# Editing a minibinder against a Nanosynbacter ATP cone protein

The target is an ATP cone domain-containing protein from Nanosynbacter, possibly a single domain of it: MICIKCFHEKTHVTNSRQNKKCPTTWRRHICNQCGYSFTTYEKPAVPLVVISQDGEKNNFSIGKLILSIARSFNHNEKLAGSYSYDLANTIQDKLIHLHNKPTISSQHIAEITHSTLQNFDQIAALQYAAQHNLIISQRKRRRGRPSFSYSEHDSDHSSLQ

The starting design is a 76-residue minibinder: SRREIFIRASQLIASFMQEAGITLTYRARGPGSEAENLAFAFEDLIDYFEERGDHERAERVRRALREFRREIAADQ

In silico complex, binder last:
């Protein structure tokens, strides 16, 4: 890999570590010329097509997901700044795990996003649900992990964005 | 502003849920505005408390919903 500081053609990998829970590889590089040390994170490029409520197809965008999560923290900008990126990566990792098909509905992404937010901040989860048309409640007591349901299909759908 | 109205509504709904020790999990419903979706959340809480005979909490939620609707109407 080219050096990111001096652009010398050759760097060498001095250390490599794989994440146990997802296909992410951490690598440390040293430039053969200038000795600059830097870190890279390798993830598979998973081509996921999102089908919106109106049938429109678009590639999955982590940026759009981050923005939608950040809007759910309008009540607390500090939480938005601190956690929107990490929450989005958690959801992306869940989507990669579910990637047995080339397409996913925006409704499924929204349901996974809402479920993730519910375990993190209840006000954010509610604001997300309102913004994304997720208002058919399942009432559960807060004693254990909520079940996530993929199987319920409502002919009415909401956009992730 | 509408944003502030929606934040207050979300905080109230979450507060009622915390008082009752419940968690609401939502699913795709169909096209609707954010205001309509928050109103549905209030109505769901009213139904929950009515079903359990907690008419005092149901009435508190009804008052909150009426105020939310008034604020939305006045903002437009």
């Amino acid at each position: 890999m080219i050096c990111i500081k001096c652009f010398h053609e050759k760097t060498h990998v001095t250390n490599s570590r794989q994440n146990k829970k997802c296909p992410t590889t951490w690598r440390r590089h040293i430039c053969n010329q200038c000795g600059y040390s830097f870190t890279t994170y390798e993830k598979p490029a998973v081509p996921l097509v999102v089908i919106s409520q109106d049938g429109e197809k678009n590639n999955f965008s982590i940026g759009k997901l981050i923005l939608s999560i950040a809007r759910s923290f309008n009540h607390n900008e500090k939480l938005a700044g601190s956690y929107s990126y990490d929450l989005a990566n958690t959801i992306q990792d869940k989507l990669i795990h579910l990637h047995n098909k080339p397409t996913i509905s925006s409704q499924h992404i929204a349901e996974i996003t809402h479920s993730t937010l519910q375990n993190f901040d209840q006000i954010a989860a509610l604001q997300y649900a309102a913004q994304h048309n997720l208002i058919i409640s399942q009432r559960k007591r807060r004693r254990g992990r909520p079940s996530f349901s993929y199987s319920e299909h409502d002919s009415d759908h909401s956009s992730l964005q | 502003s509408r944003r502030e109205i929606f934040i207050r509504a979300s905080q109230l709904i979450a507060s009622f849920m915390q008082e009752a020790g419940i968690t609401l999990t939502y699913r795709a419903r169909g096209p609707g505005s954010e205001a309509e979706n928050l109103a549905f959340a209030f109505e769901d809480l009213i139904d929950y408390f009515e079903e359990r005979g907690d008419h005092e909490r149901a009435e508190r939620v009804r008052r909150a919903l009426r105020e939310f609707r008034r604020e939305i109407a006045a903002d437009q």

The binder's helix 1 lies against target N74, H75, I123, L126 and Q127. A long binder loop follows the target's N133–R139 loop, and helix 2 runs from target A130 toward R139. All structures and effects here come from computation, and none has been measured. Each candidate is compared with the parent, the best design so far, and edits always name binder residues.

## The long loop and the start of helix 2

What do I22L and N37D do together?

Result: The candidate scores far below the parent and has no reliable placement. Loop residue I22 only grazes target Q122, whereas N37 in helix 2 hydrogen-bonds to target N133 and the backbone of A130. Aspartate lacks asparagine's hydrogen-bond donor, a plausible cause, although the edits are not separated.

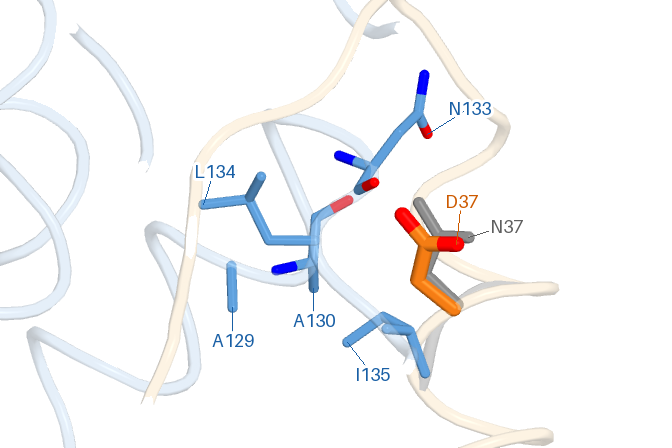
N37D laid onto the earlier pose near target A130 and N133, with the old side chain gray, the new one orange and target residues blue. The close-ups each come from a single predicted structure, whose polar contacts are dashed; the text goes by what most predictions agree on, which may be fewer bonds.

How does A28P, in the long loop, fare?

Result: Predicted affinity is about unchanged, so the parent stays. Alanine rests against target Q107, while proline brushes Q107, E111 and N133 in a shifted pose. The loop seems to accept the rigid ring without gaining from it.

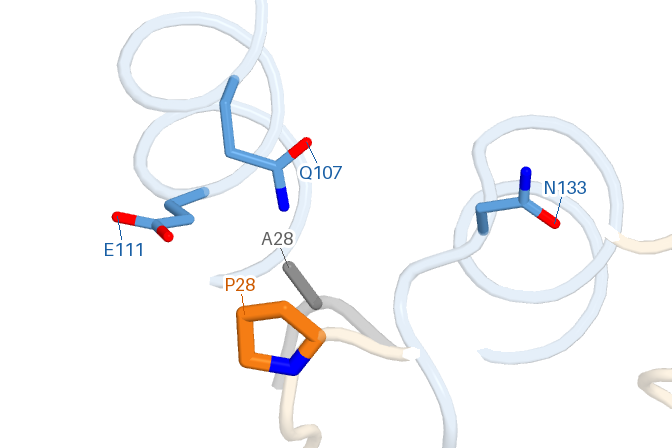
A28P near target Q107, E111 and N133, with the old binder laid onto the new pose.

What follows from G30K in the loop and L38Y in helix 2?

Result: The pair is predicted to bind more tightly and becomes the parent. Position 30 gives up its backbone hydrogen bond to target N133, and tyrosine covers target A130 as leucine did. The binder resettles, with R3 gaining a salt bridge to target E77 and S10 losing its packing against target Q127. The benefit may come from this repositioning.

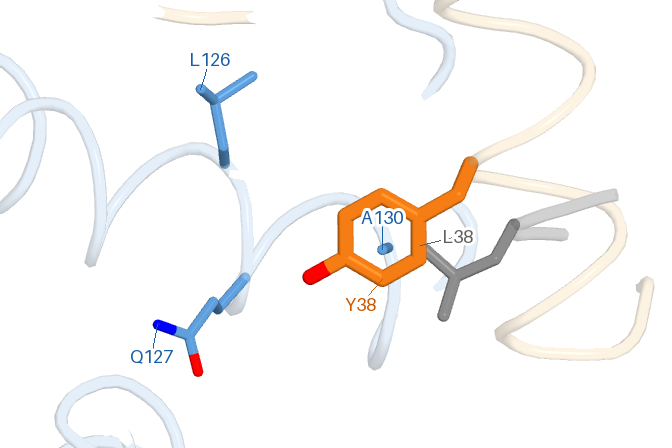
L38Y beside target L126, Q127 and A130.

## Along the helices

What is the effect of A41S in helix 2 with R57L in helix 3?

Result: Predicted affinity falls sharply, and no dependable complex emerges. A41 sits against target I136, while R57 makes no lasting target contact. A hydroxyl may be poorly satisfied beside a hydrophobic side chain, though R57L could also affect the binder's fold.

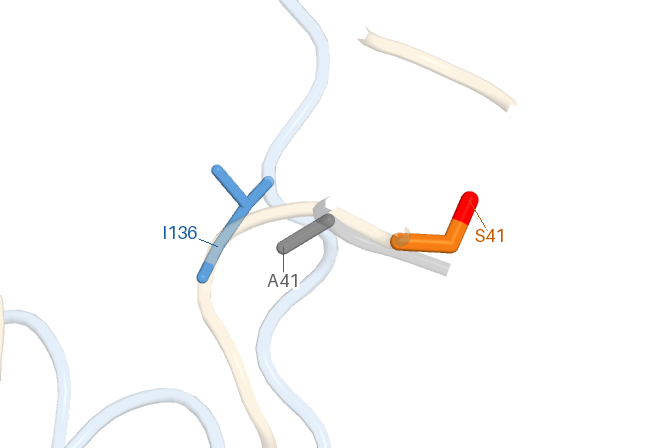
A41S beside target I136, laid onto the earlier pose.

How do I7D, L24Y, N37K and D54N perform together?

Result: This is expected to be a much weaker binder, of uncertain placement. In the parent, helix 1's I7 meets target N74 and H75, and loop residue L24 nestles among target H114, L126 and I136. D54 is off the interface. Charge at 7, bulk at 24 and loss of the N37 amide are all plausible causes.

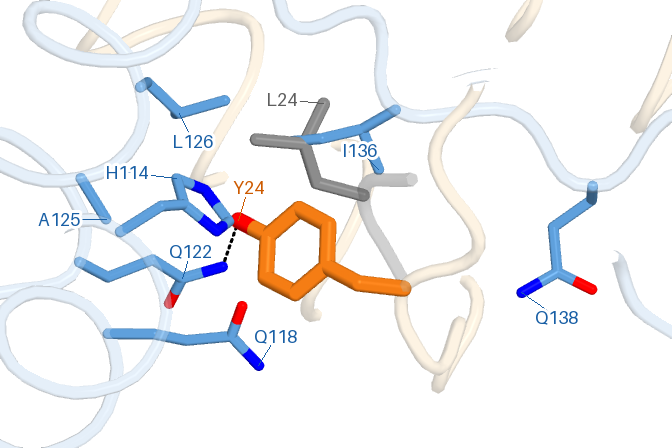
L24Y among target H114, L126 and I136.

What happens with D47R and Y48S in helix 2?

Result: The candidate scores level with the parent and is not kept. Neither residue at 47 holds a steady target contact. Y48 lies against target Q138 and R142, while serine keeps only Q138 as the binder shifts, suggesting that the ring contributes little here.

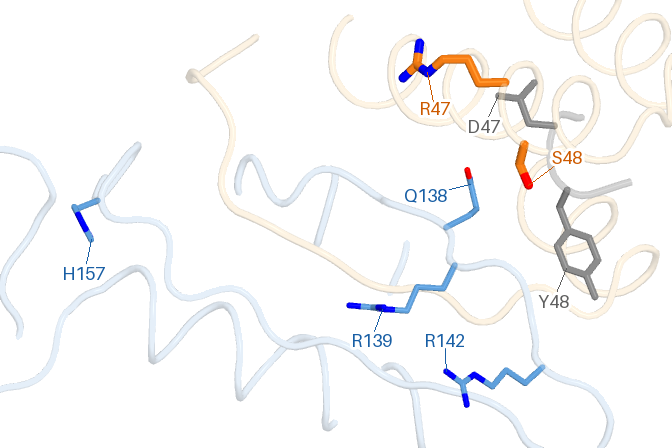
Y48S and D47R near target Q138, R139 and R142.

What about L45R in helix 2, combined with R57L?

Result: Predicted affinity falls. Arginine lies against target Q138, which leucine only skims, and position 57 stays off the target, so the contacts do not explain the loss. This complex shifts but remains defined, hinting that A41S contributed to the earlier, larger drop with R57L.

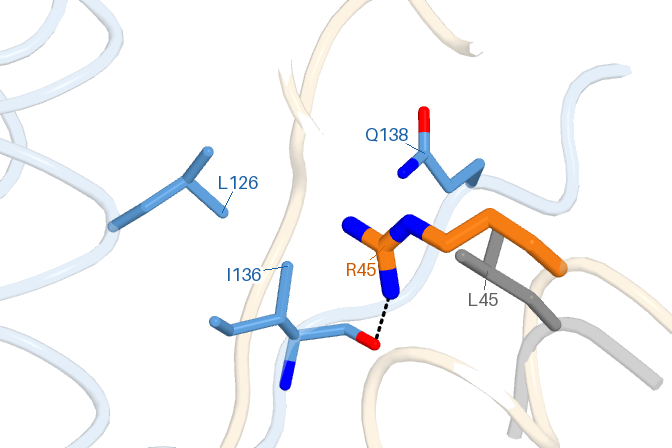
L45R near target L126, I136 and Q138.

How does R3F, in helix 1, compare?

Result: It is predicted to bind more weakly. R3 lies along target N74, hydrogen-bonds to its backbone and forms a salt bridge with target E77. Phenylalanine can make neither polar interaction and just brushes N74 in a shifted pose, which probably accounts for the decline.

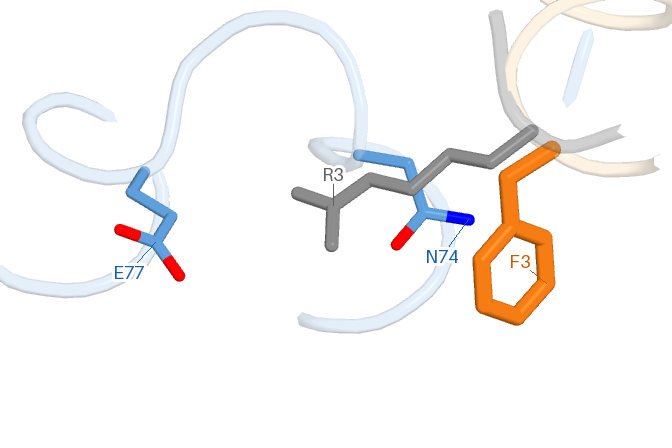
R3F beside target N74 and E77.

## The long loop and its flanking helices

What do the loop edits Y26I and R29G bring?

Result: Predicted affinity rises, and both are carried forward. Y26 contacts target L134, while isoleucine, in an adjusted pose, also reaches E111 and H114. Glycine gives up most of arginine's contact with target I135. A compact branched side chain may fit better at 26, and glycine may ease the loop's bend, but neither edit is tested alone.

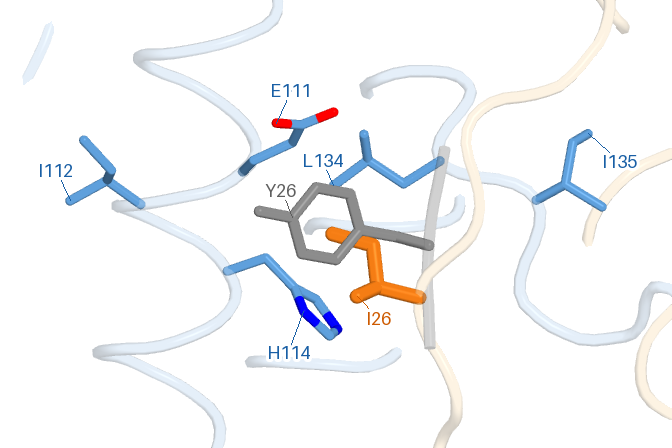
Y26I among target E111, H114 and L134.

What comes of M17L, K30I, N37I and D47H?

Result: The candidate scores below the parent. L17 in helix 1 settles against target Q122, and I30 grazes target N133 and I135. I37 still touches target A130 and N133 but loses the hydrogen bonds, and H47 loses the salt bridge that D47 makes to target R139 in this parent. These losses seem to outweigh new contacts from binder G21 and I22 to target R139, K140 and R142 in the altered pose.

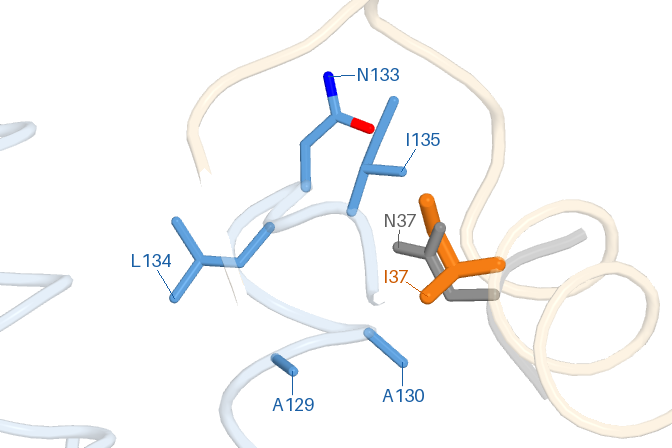
N37I beside target A130 and N133.

How do R3K, I7L and S10T in helix 1 fare with Y38R in helix 2?

Result: Much weaker binding is predicted, with no trustworthy pose. The helix 1 edits are conservative, but they reshape side chains facing target E77, N74, H75 and Q127. Y38R replaces the ring over target A130 with a charged chain. Any of them could be responsible.

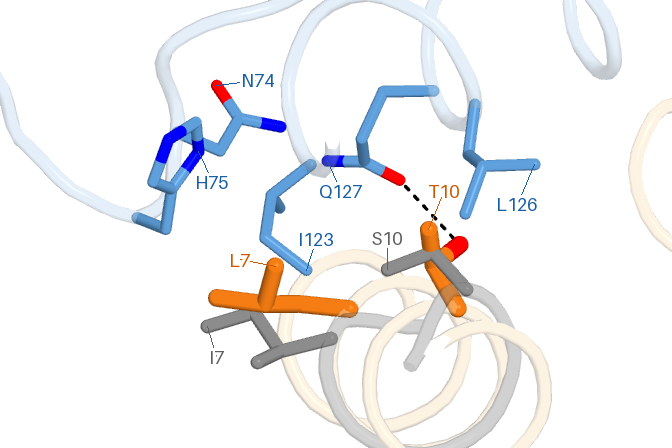
I7L and S10T near target N74, H75, L126 and Q127.

What does T25P do in the loop?

Result: It is expected to be a stronger binder and becomes the parent. Threonine lightly touches target I135 and I136, and proline is equally peripheral, near L134 and Q138, after the binder moves. Contacts do not explain the gain, but proline may hold the loop in a favorable shape.

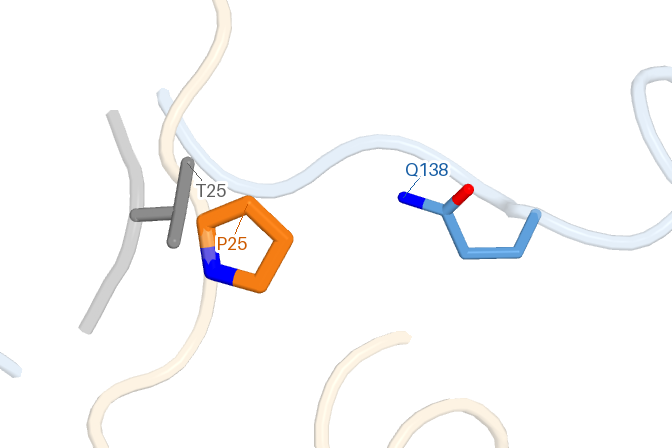
T25P near target Q138, with the old binder laid onto the new pose.

What is the outcome of S10Q, R27V, G29T and E34Q?

Result: Predicted affinity falls steeply, and the binder cannot be placed with confidence. R27 lies against target I136 and pairs backbones with L134, while E34 in helix 2 meets target A130 and Q131. Valine removes a like-charge approach to target R141, but branched residues at 27 and 29 may distort the loop. The added bulk at 10 or lost charge at 34 could also matter.

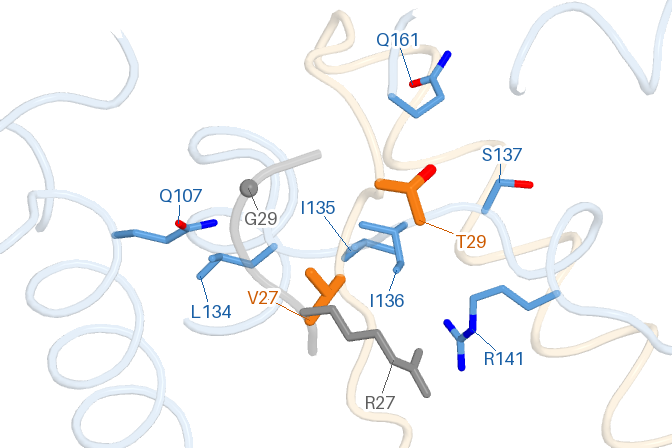
R27V and G29T near target L134, I136 and R141, laid onto the earlier pose.

And I7N together with R27W?

Result: The pair scores far below the parent. N7 keeps contact with target N74 and H75 and adds a hydrogen bond to the N74 backbone. W27, however, loses the backbone bond to target L134 and only skims N133–I136. As the binder moves, A28 loses its packing against target Q107, and F40 against I135. A dislodged loop is the likelier cause, though I7N is not cleared.

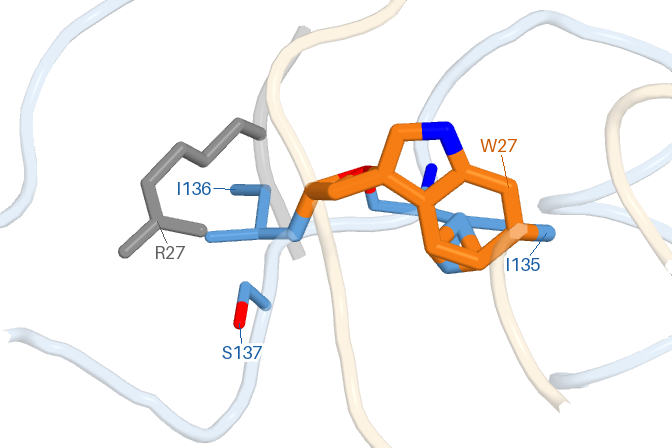
R27W near target I135, I136 and S137, with the old binder laid onto the new pose.

How do M17Y, I22T, Y38D and D47E compare?

Result: The candidate is predicted to bind far more weakly and finds no settled position. I22 and D47 are marginal contacts in this parent, but M17 rests on target L126 and Y38 on target A130. Crowding the leucine or putting a charge against the alanine could each disrupt nonpolar packing.

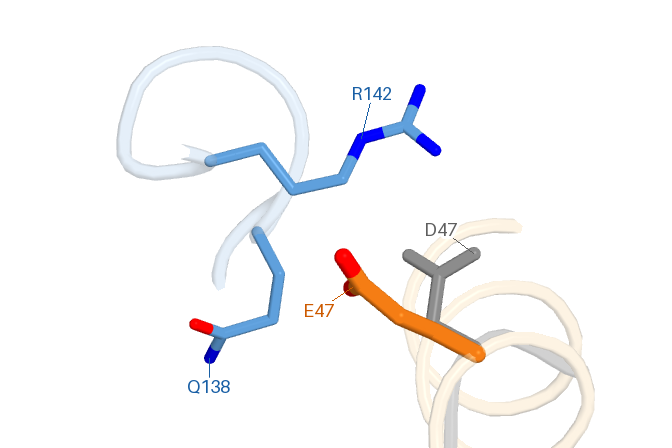
D47E near target Q138 and R142, laid onto the earlier pose.

## The end of the loop and the face of helix 1

What do A28P, P31K and G32R in the loop do alongside F40L in helix 2?

Result: Predicted affinity rises, making this the parent. In the new pose, P28 extends alanine's contact with target Q107 to E111 and L134. R32 keeps the backbone hydrogen bond to target N133 and adds a bond to the I135 backbone. Position 31 stays peripheral, and L40 retains only S137 of phenylalanine's contacts with target I135–S137. A28P alone was neutral earlier, so any benefit from it probably depends on its neighbors.

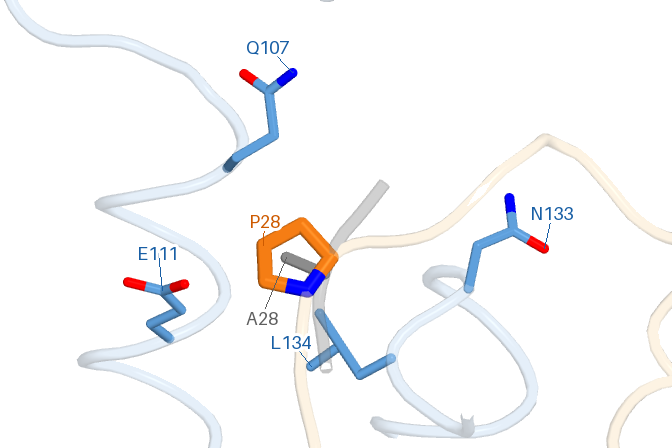
A28P among target Q107, E111, N133 and L134.

How does I13L, in helix 1, fare?

Result: Predicted affinity holds steady, and the parent is retained. Both side chains rest against target L126, and binder Q11 gains contact with target I123. Either hydrophobic shape appears to serve.

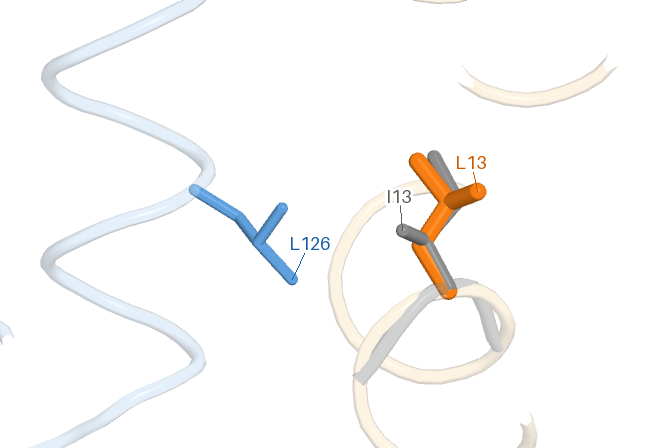
I13L beside target L126, with the old binder laid onto the new pose.

What happens with R3P and R32P?

Result: This is expected to be a weaker binder. P3 loses target N74 and the E77 salt bridge, echoing R3F. P32 touches target I135 but forfeits the hydrogen bonds to N133 and I135. The loop also slips, with R27 pairing to target I135 instead of L134 and P28 leaving target E111. Both edits remove hydrogen-bond donors, so both may contribute.

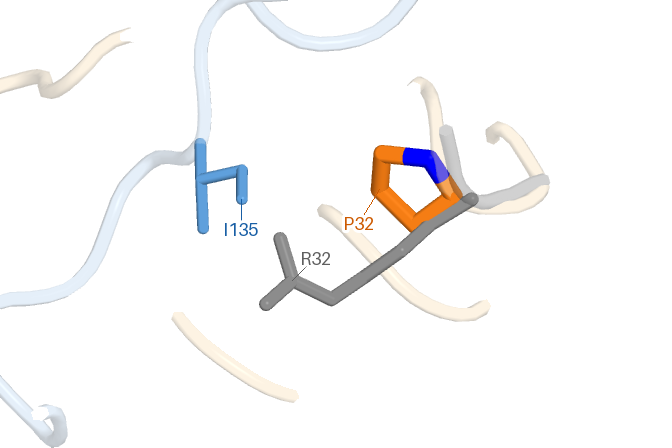
R32P beside target I135, with the old binder laid onto the new pose.

What is the effect of Q11E in helix 1?

Result: It scores about the same as the parent and is not adopted. Glutamine grazes target H75 and I123, glutamate only I123, and binder R3 picks up a hydrogen bond to the target's N74 backbone. This edge position seems to tolerate the charge.

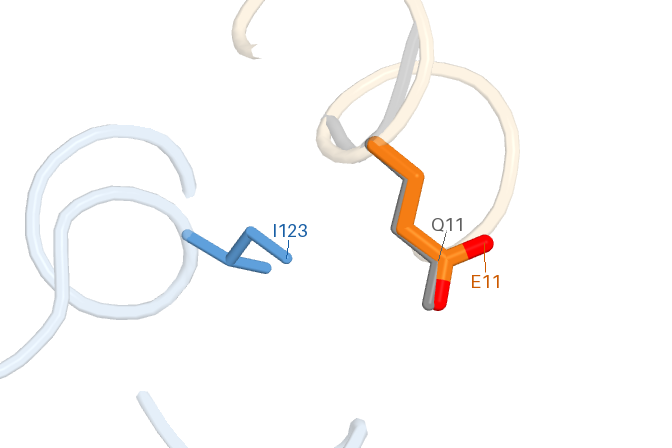
Q11E near target I123, with the old binder laid onto the new pose.

## The interface as a whole

The best design carries T25P, Y26I, A28P, R29G, G30K, P31K, G32R, L38Y and F40L. It scores far above the start and has a confidently predicted interface.

Its sequence is: SRREIFIRASQLIASFMQEAGITLPIRPGKKRSEAENYALAFEDLIDYFEERGDHERAERVRRALREFRREIAADQ

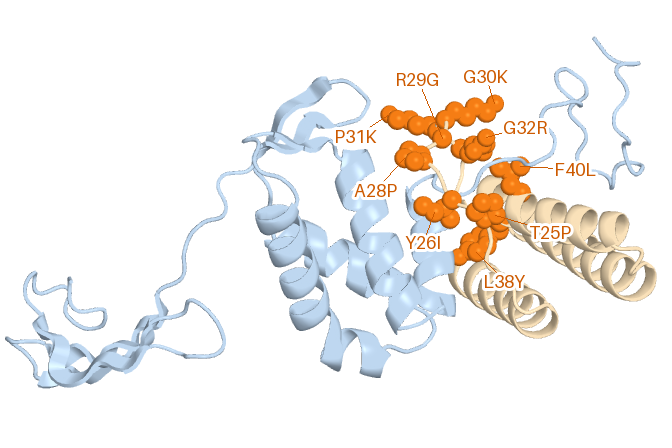
The final complex, with the target pale blue, the binder pale orange and side chains that differ from the start as orange spheres.

The predictions favor a binder loop that follows the target's N133–I136 stretch, with backbone hydrogen bonds from R27, G29 and R32. Proline at 25 helps on its own. Isoleucine at 26 and proline at 28, facing target Q107, E111, H114 and L134, belong to favorable combinations, as does arginine at 32.

On helix 1, they favor arginine at 3 for target E77, isoleucine at 7 against target N74 and H75, a small serine at 10 bonding to target Q127, and isoleucine or leucine at 13 against target L126. On helix 2, the preferred arrangement has N37 donating and accepting hydrogen bonds around target A130 and N133, E34 and an uncharged Y38 over A130, and a small nonpolar residue at 41. D44 bonds to the target's Q138 backbone, and D47 pairs with target R139.

The clearest change to avoid is replacing R3 with a nonpolar residue. The predictions also disfavor replacing I7, R27 or N37, putting charge at 38, serine at 41 or proline at 32, although each of those warnings rests on candidates with several edits.